The target is 4a-hydroxytetrahydrobiopterin dehydratase from an unclassified Streptomyces.

Target sequence (its residues are written without a prefix): MPSEPLSQKEIEDRLRELPGWSFEDDRIHRTYRLGSHRAAGAFVAHVCVVQDELNHHSDLTLGYDTVRLAVNSHDAGGRVTEKDFALAERVQALAPAHGAH

Starting antibody Fv (heavy chain H: and light chain L:, each numbered sequentially): VH: DVQLQESGPSLVKPSQTLSLTCSVTGDLIADHYWSWIRKFPGNRLEYMGYVSHTGGTYYNPSLKSRISITRDTSKNQYYLDLNSVTTEDTATYYCANSPLRYWGQGTLVTVSA VL: DIVLTQSPATLSVTPGNSVSLSCRASQSAALYIHWYQQKSHESPRLLIKYASLLISGIPSRFSGSGSGTDFTLSINSVETEDFGMYFCQQADTYPLTFGGGTKLEIK

Predicted starting complex, target first:
């Protein structure tokens, strides 16, 4: 059974607990800033590990000192589901150790 | 902040329909997913199904066509109907939100002749 | 359906000691395991979501770990209010399923 899409109201409610994350174009997204390119690369590598553990993956963009994540659920018709929030919450929890802000 | 309360009969005869109501306060049922779960004697929990923010439903295949979950957004209530019950349907029934964060108190329903 | 097997069925512990409760899934549940406490005559109380994220208001002596098929709930320095039933629940695949529970009781 594919994941079920959340309502816009549910998405907005969940985002109140995830500062820096936003909803746009049927995706939740955030950009993190790091202290250096090397720190951004290390953060991306850690995010990749978490995404593999979740079996759920975002569009992940490494800039010079930034990392952008954007995610929805392809098996839910390209809509946002509970699993997108599982990813966002796990990334938010690991960000402080990397100095990601 | 979100509170759920089950209500309905505590005793149902075999072959009849078990009907329960969940009353929700602190949020609007129109905006979220709402579930039914039951706990059998012996501590076995079974997920029964949900009704979504669009009125769409999911039912556990173990319940086949016996289950119906509906809602009334004007009353902020949603409902469980379980048809053709047997003594094996004796359980404590819970309503809960998704992702099963807030649960009602539970109501024991006994199926007995 | 993903079958969750909890062990042991009953765990007797002296308050102050630490314990670990096991939950094994019949197939990968990734990180989508939640843990609940249920005391007599109460509804389940969510402790941990997504295998390891502690719910706000839950004491830090509770922690969770694992991924894939093997998951653990740990209670560091058990207190008398911790006795009761503990259930794991998978949220990877519908139908959502629960483990059979572990009863934590005073030794």

All structures and effects on binding are a computational model's predictions, not measurements.

## Round 1: L:Y32F and L:K49L

Carrying L:Y32F and L:K49L, the binder is predicted to bind far more weakly than the starting design. L:Y32, in CDR-L1, hydrogen-bonds to the backbone of target L54 and rests against L54, K83 and A86. Framework residue L:K49 forms a salt bridge with E89. The substitutions remove a hydroxyl and a positive charge, and the variant cannot be placed reliably on the target. Either loss could be responsible.

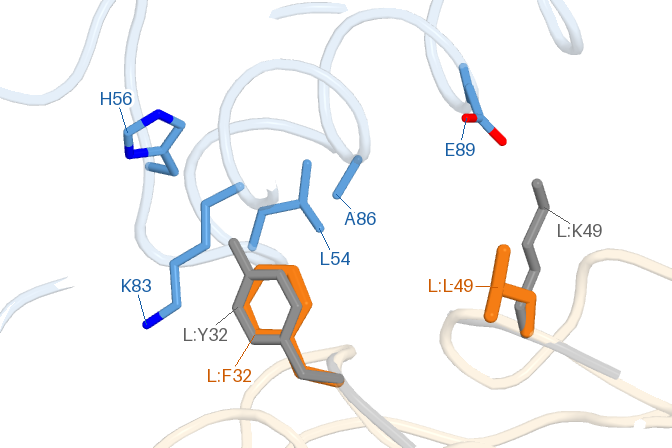
L:Y32F and L:K49L, overlaid on the earlier design's pose near L54, K83, A86 and E89, with old side chains gray, new ones orange and target residues blue. Only one of the repeated predictions is pictured each time, with dashes for its possible hydrogen bonds; a bond that most other predictions lack is treated as absent in the text.

## Round 2: L:Y32W

In silico, L:Y32W should sharply lower affinity for the target. No dependable binding mode emerges, even with L:K49 intact. Tryptophan is aromatic, but it is bulkier than tyrosine and has no hydroxyl to offer the L54 backbone. The space between L54, K83 and A86 seems to need more than just an aromatic ring.

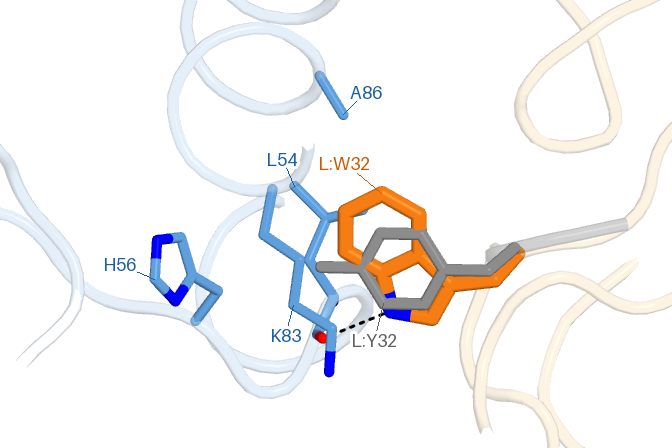
L:Y32W beside target L54, H56, K83 and A86.

## Round 3: H:H32N

The predicted affinity with H:H32N shows a steep decline from the running best. In CDR-H1, H:H32 lies against E10 on a target helix and hydrogen-bonds to it. Asparagine only grazes S7 and E10, and a new contact between L:L31 and R90 does not compensate. The smaller side chain probably lacks the reach and flat surface to engage this helix.

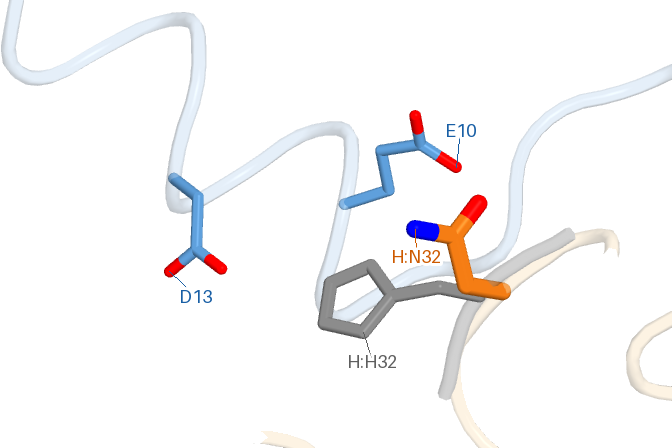
H:H32N near target E10 and D13.

## Round 4: L:L53R

L:L53R, within CDR-L2, strongly disfavors binding in the model. Leucine nestles against E89 and R90, presumably along the nonpolar stems of their side chains. With arginine, the complex has no trustworthy pose. Although an arginine could in principle pair with E89, the likely cost is the loss of a compact hydrophobic fit, perhaps worsened by repulsion from R90.

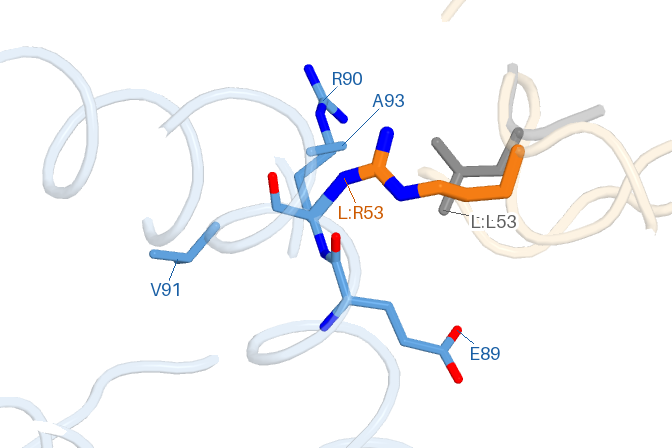
L:L53R beside target E89, R90, V91 and A93.

## Round 5: L:Y94R

With L:Y94R, the binder may well bind the target more avidly, according to the prediction. The tyrosine in CDR-L3 leans on M1, whereas arginine forms a salt bridge with E4 in the same N-terminal loop. M1 trades its contact with H:Y58 for H:Y47 and H:Y50, and L:D92 loses its backbone hydrogen bond to K83. Pairing with the acidic E4 appears to outweigh these losses. L:Y94R enters the running best.

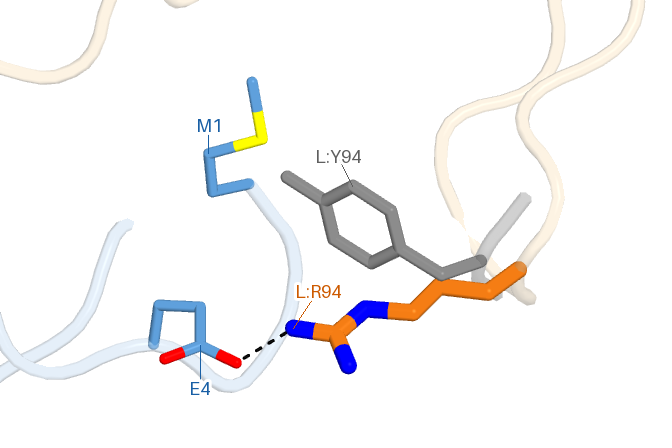
L:Y94R with target M1 and E4.

## Round 6: L:L53Y

Carrying L:L53Y, the binder is greatly impaired in computed binding relative to the running best. Tyrosine gives up leucine's packing on E89 and R90 and finds no lasting contact of its own. Elsewhere, H:Y33 settles against P5, while H:Y47 and H:Y50 lose M1. An uncharged replacement thus fares as poorly as arginine, which suggests that shape matters here beyond charge.

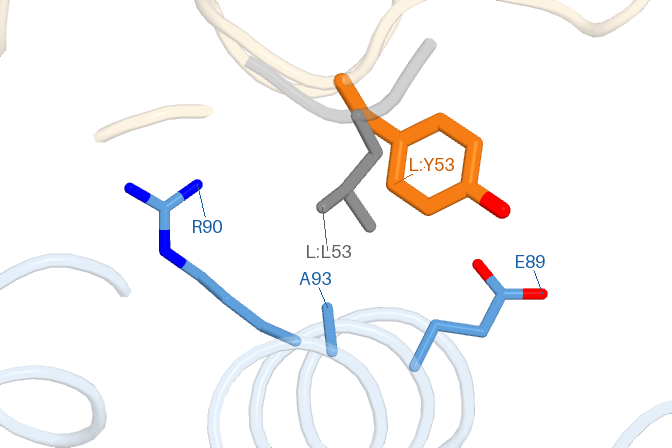
L:L53Y near target E89, R90 and A93.

## Round 7: L:L53T and L:R94I

In silico, L:L53T together with L:R94I should lower affinity considerably. Threonine, shorter and more polar than leucine, fails to hold E89 and R90. Isoleucine touches P2 but cannot keep the salt bridge to E4. L:D92 regains its backbone hydrogen bond to K83, to little apparent benefit. Both positions lose an interaction, so the decline cannot be assigned to either alone.

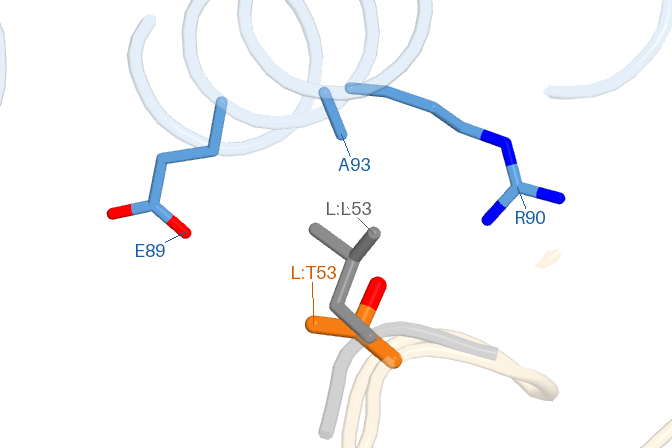
L:L53T near target E89, R90 and A93.

## Round 8: L:Y32N

For L:Y32N, predicted affinity falls far below the running best. Asparagine loses the hydrogen bond to the L54 backbone and merely brushes L54 and K83. A salt bridge appears between H:D27 and K9, but does not rescue the design. Taken with the phenylalanine and tryptophan variants, this suggests that the site needs both tyrosine's ring and the hydroxyl at its tip.

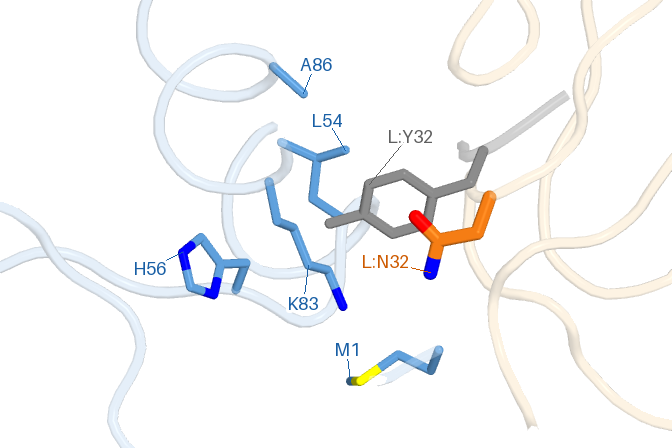
L:Y32N among target M1, L54, H56, K83 and A86.

## Round 9: L:Y50A

L:Y50A, in CDR-L2, is predicted to disfavor binding heavily. L:Y50 stretches along a target helix, hydrogen-bonding to E82, covering A86 and making a backbone hydrogen bond with R90. With alanine, the model finds no convincing way to dock the binder. A methyl group can neither cover A86 as a ring does nor reach E82, so the side chain probably acts as an anchor.

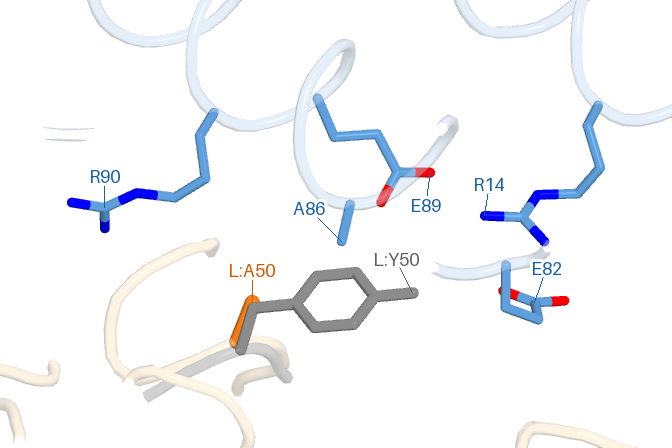
L:Y50A with target R14, E82, A86, E89 and R90.

## Round 10: L:Y50R

With L:Y50R, the binder is expected to bind much less avidly. Again, its placement on the target is uncertain. Arginine is long and could donate a hydrogen bond to E82, but it is flexible and brings positive charge near R14 and R90. As with alanine, the missing feature seems to be a rigid ring over A86 that holds a hydroxyl toward E82.

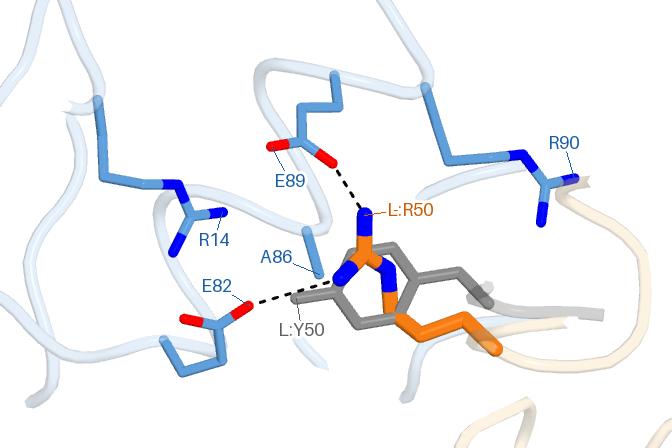
L:Y50R with target R14, E82, A86, E89 and R90.

## Round 11: H:H32Y

Carrying H:H32Y, the binder improves on the running best in predicted binding. Histidine engages only E10. Tyrosine gives up that hydrogen bond but still lies against E10, extends onto D13, and hydrogen-bonds to K9 and D13. This mirrors the asparagine result: the helix appears to reward a longer aromatic side chain with a polar tip. H:H32Y is carried forward alongside L:Y94R.

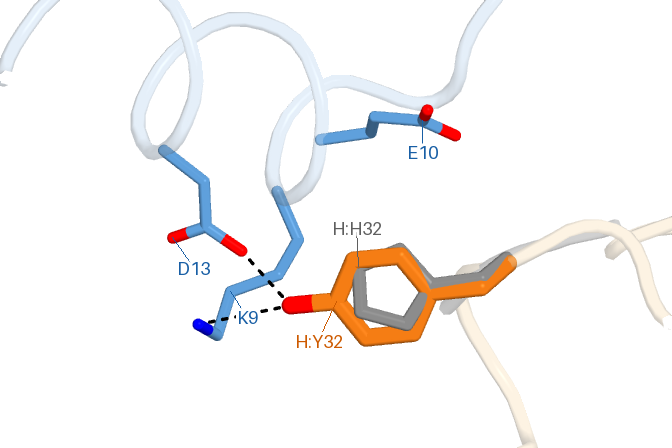
H:H32Y beside target K9, E10 and D13.

## Round 12: H:D31R and L:L53K

In silico, combining H:D31R with L:L53K should reduce affinity drastically. H:D31, in CDR-H1, makes a backbone hydrogen bond with S7 and sits against K9, while L:L53 rests on E89 and R90. The variant yields no reliable complex. Each substitution puts a positive charge beside a basic target residue. Given the earlier results at L:L53, losing leucine could be explanation enough, so the effect of H:D31R stays unresolved.

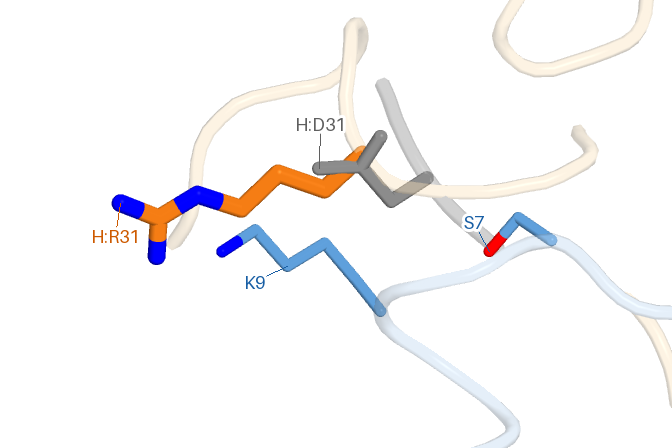
H:D31R near target S7 and K9.

## Round 13: L:D92W

The affinity forecast for L:D92W is a decline from the running best. This CDR-L3 aspartate forms a salt bridge with K83. Tryptophan instead touches N55 and makes a backbone-to-backbone hydrogen bond with M1, while L:A30 loses contact with L54. The new loop contacts apparently do not repay the lost charge pair, although the penalty is milder than in the earlier setbacks.

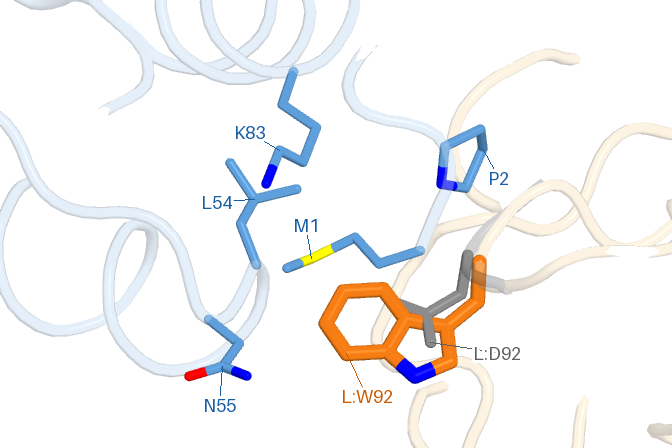
L:D92W among target M1, P2, L54, N55 and K83.

## Round 14: H:D31K and H:Y50L

H:D31K and H:Y50L, in CDR-H1 and CDR-H2, together strongly disfavor modelled binding. Lysine keeps the aspartate's contacts with S7 and K9. Leucine, however, loses the tyrosine's packing on M1 and E4 and its hydrogen bond to E4. L:R94 picks up M1, and H:Y32 loses its hydrogen bond to K9. The contacts point toward H:Y50L as the larger cost, but the charge reversal beside K9 may contribute too.

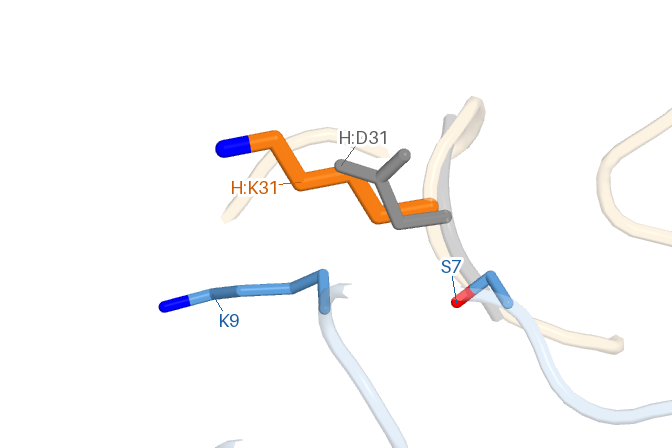
H:D31K near target S7 and K9.

## Round 15: H:H53Y and L:A91F

With H:H53Y and L:A91F, the binder is predicted to bind more avidly. In CDR-H2, tyrosine preserves histidine's hydrogen bond to the P5 backbone and its packing on L6 and S7, and adds a hydrogen bond to R79. In CDR-L3, alanine scarcely reaches M1 and P2, whereas phenylalanine lies against E82. Elsewhere, H:Y32 now rests on K9, and L:Y50 gains a hydrogen bond to R14 and contact with E89.

The larger rings plausibly fill spare room without displacing the existing anchors. Their separate contributions are unknown, and both join the running best.

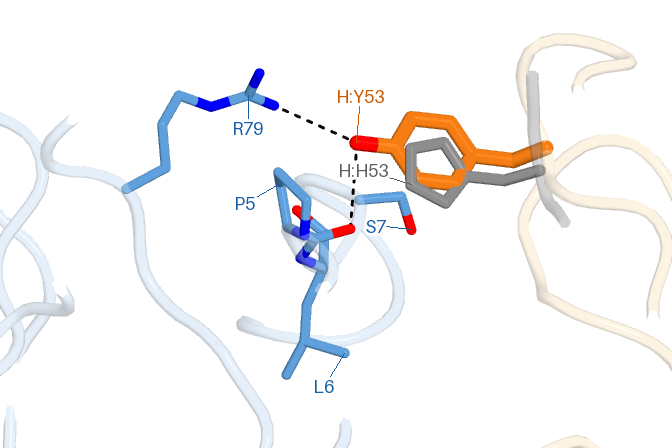
H:H53Y with target P5, L6, S7 and R79.

## Round 16: L:A30Y and L:D92E

Carrying L:A30Y and L:D92E, the binder is essentially unchanged in predicted binding relative to the running best. In CDR-L1, tyrosine widens alanine's contact with L54 to include E53 and N55, and hydrogen-bonds to N55. Glutamate retains both the salt bridge and the backbone hydrogen bond with K83. The contacts do not explain why the added surface brings no gain, and opposing effects remain possible. Neither substitution is kept.

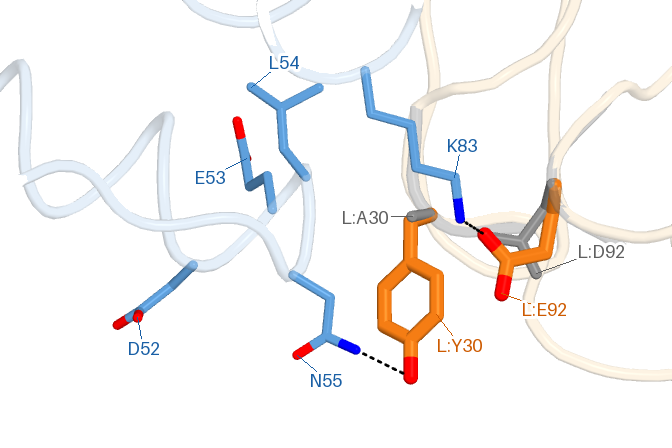
L:A30Y and L:D92E near target D52, E53, L54, N55 and K83.

## The resulting design

The best design overall comes from round 15 and carries H:H32Y, H:H53Y, L:A91F and L:Y94R. It is predicted to bind far better than the starting design, with a confidently modelled interface.

Final sequence: VH: DVQLQESGPSLVKPSQTLSLTCSVTGDLIADYYWSWIRKFPGNRLEYMGYVSYTGGTYYNPSLKSRISITRDTSKNQYYLDLNSVTTEDTATYYCANSPLRYWGQGTLVTVSA VL: DIVLTQSPATLSVTPGNSVSLSCRASQSAALYIHWYQQKSHESPRLLIKYASLLISGIPSRFSGSGSGTDFTLSINSVETEDFGMYFCQQFDTRPLTFGGGTKLEIK

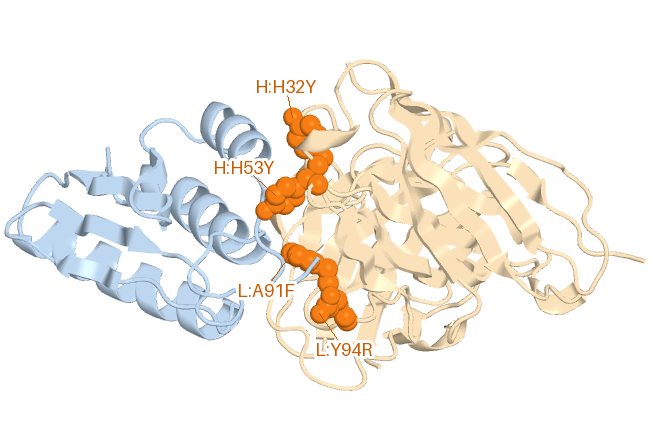
The whole final complex, with the target pale blue, the binder pale orange and side chains that differ from the start as orange spheres.

## What this target wants

On the helical surface spanning L54 and E82 to R90, the predictions favor keeping L:Y32, L:Y50 and L:L53. The tyrosines combine ring packing with hydrogen bonds to the L54 backbone and E82, while leucine supplies a compact nonpolar fit against E89 and R90. Every variant that replaces any of them fares much worse in the model.

Along the target's N-terminal loop and the helix after it, the predictions favor arginine at L:94 to pair with E4, and tyrosine at H:32 to span K9, E10 and D13. They also favor H:Y53, reaching R79, together with L:F91 against E82, though only as a pair. An acid at L:92 suits K83, with glutamate apparently tolerated. H:Y50 on E4 and L:K49 opposite E89 look worth keeping, but each is changed only alongside another substitution.

The predictions argue against shortening the aromatic anchors, trading a salt bridge for bulk, and putting arginine at L:50 or L:53, despite the glutamates nearby. Added size helps most where it extends an existing fit, and extra contacts alone do not assure a predicted gain.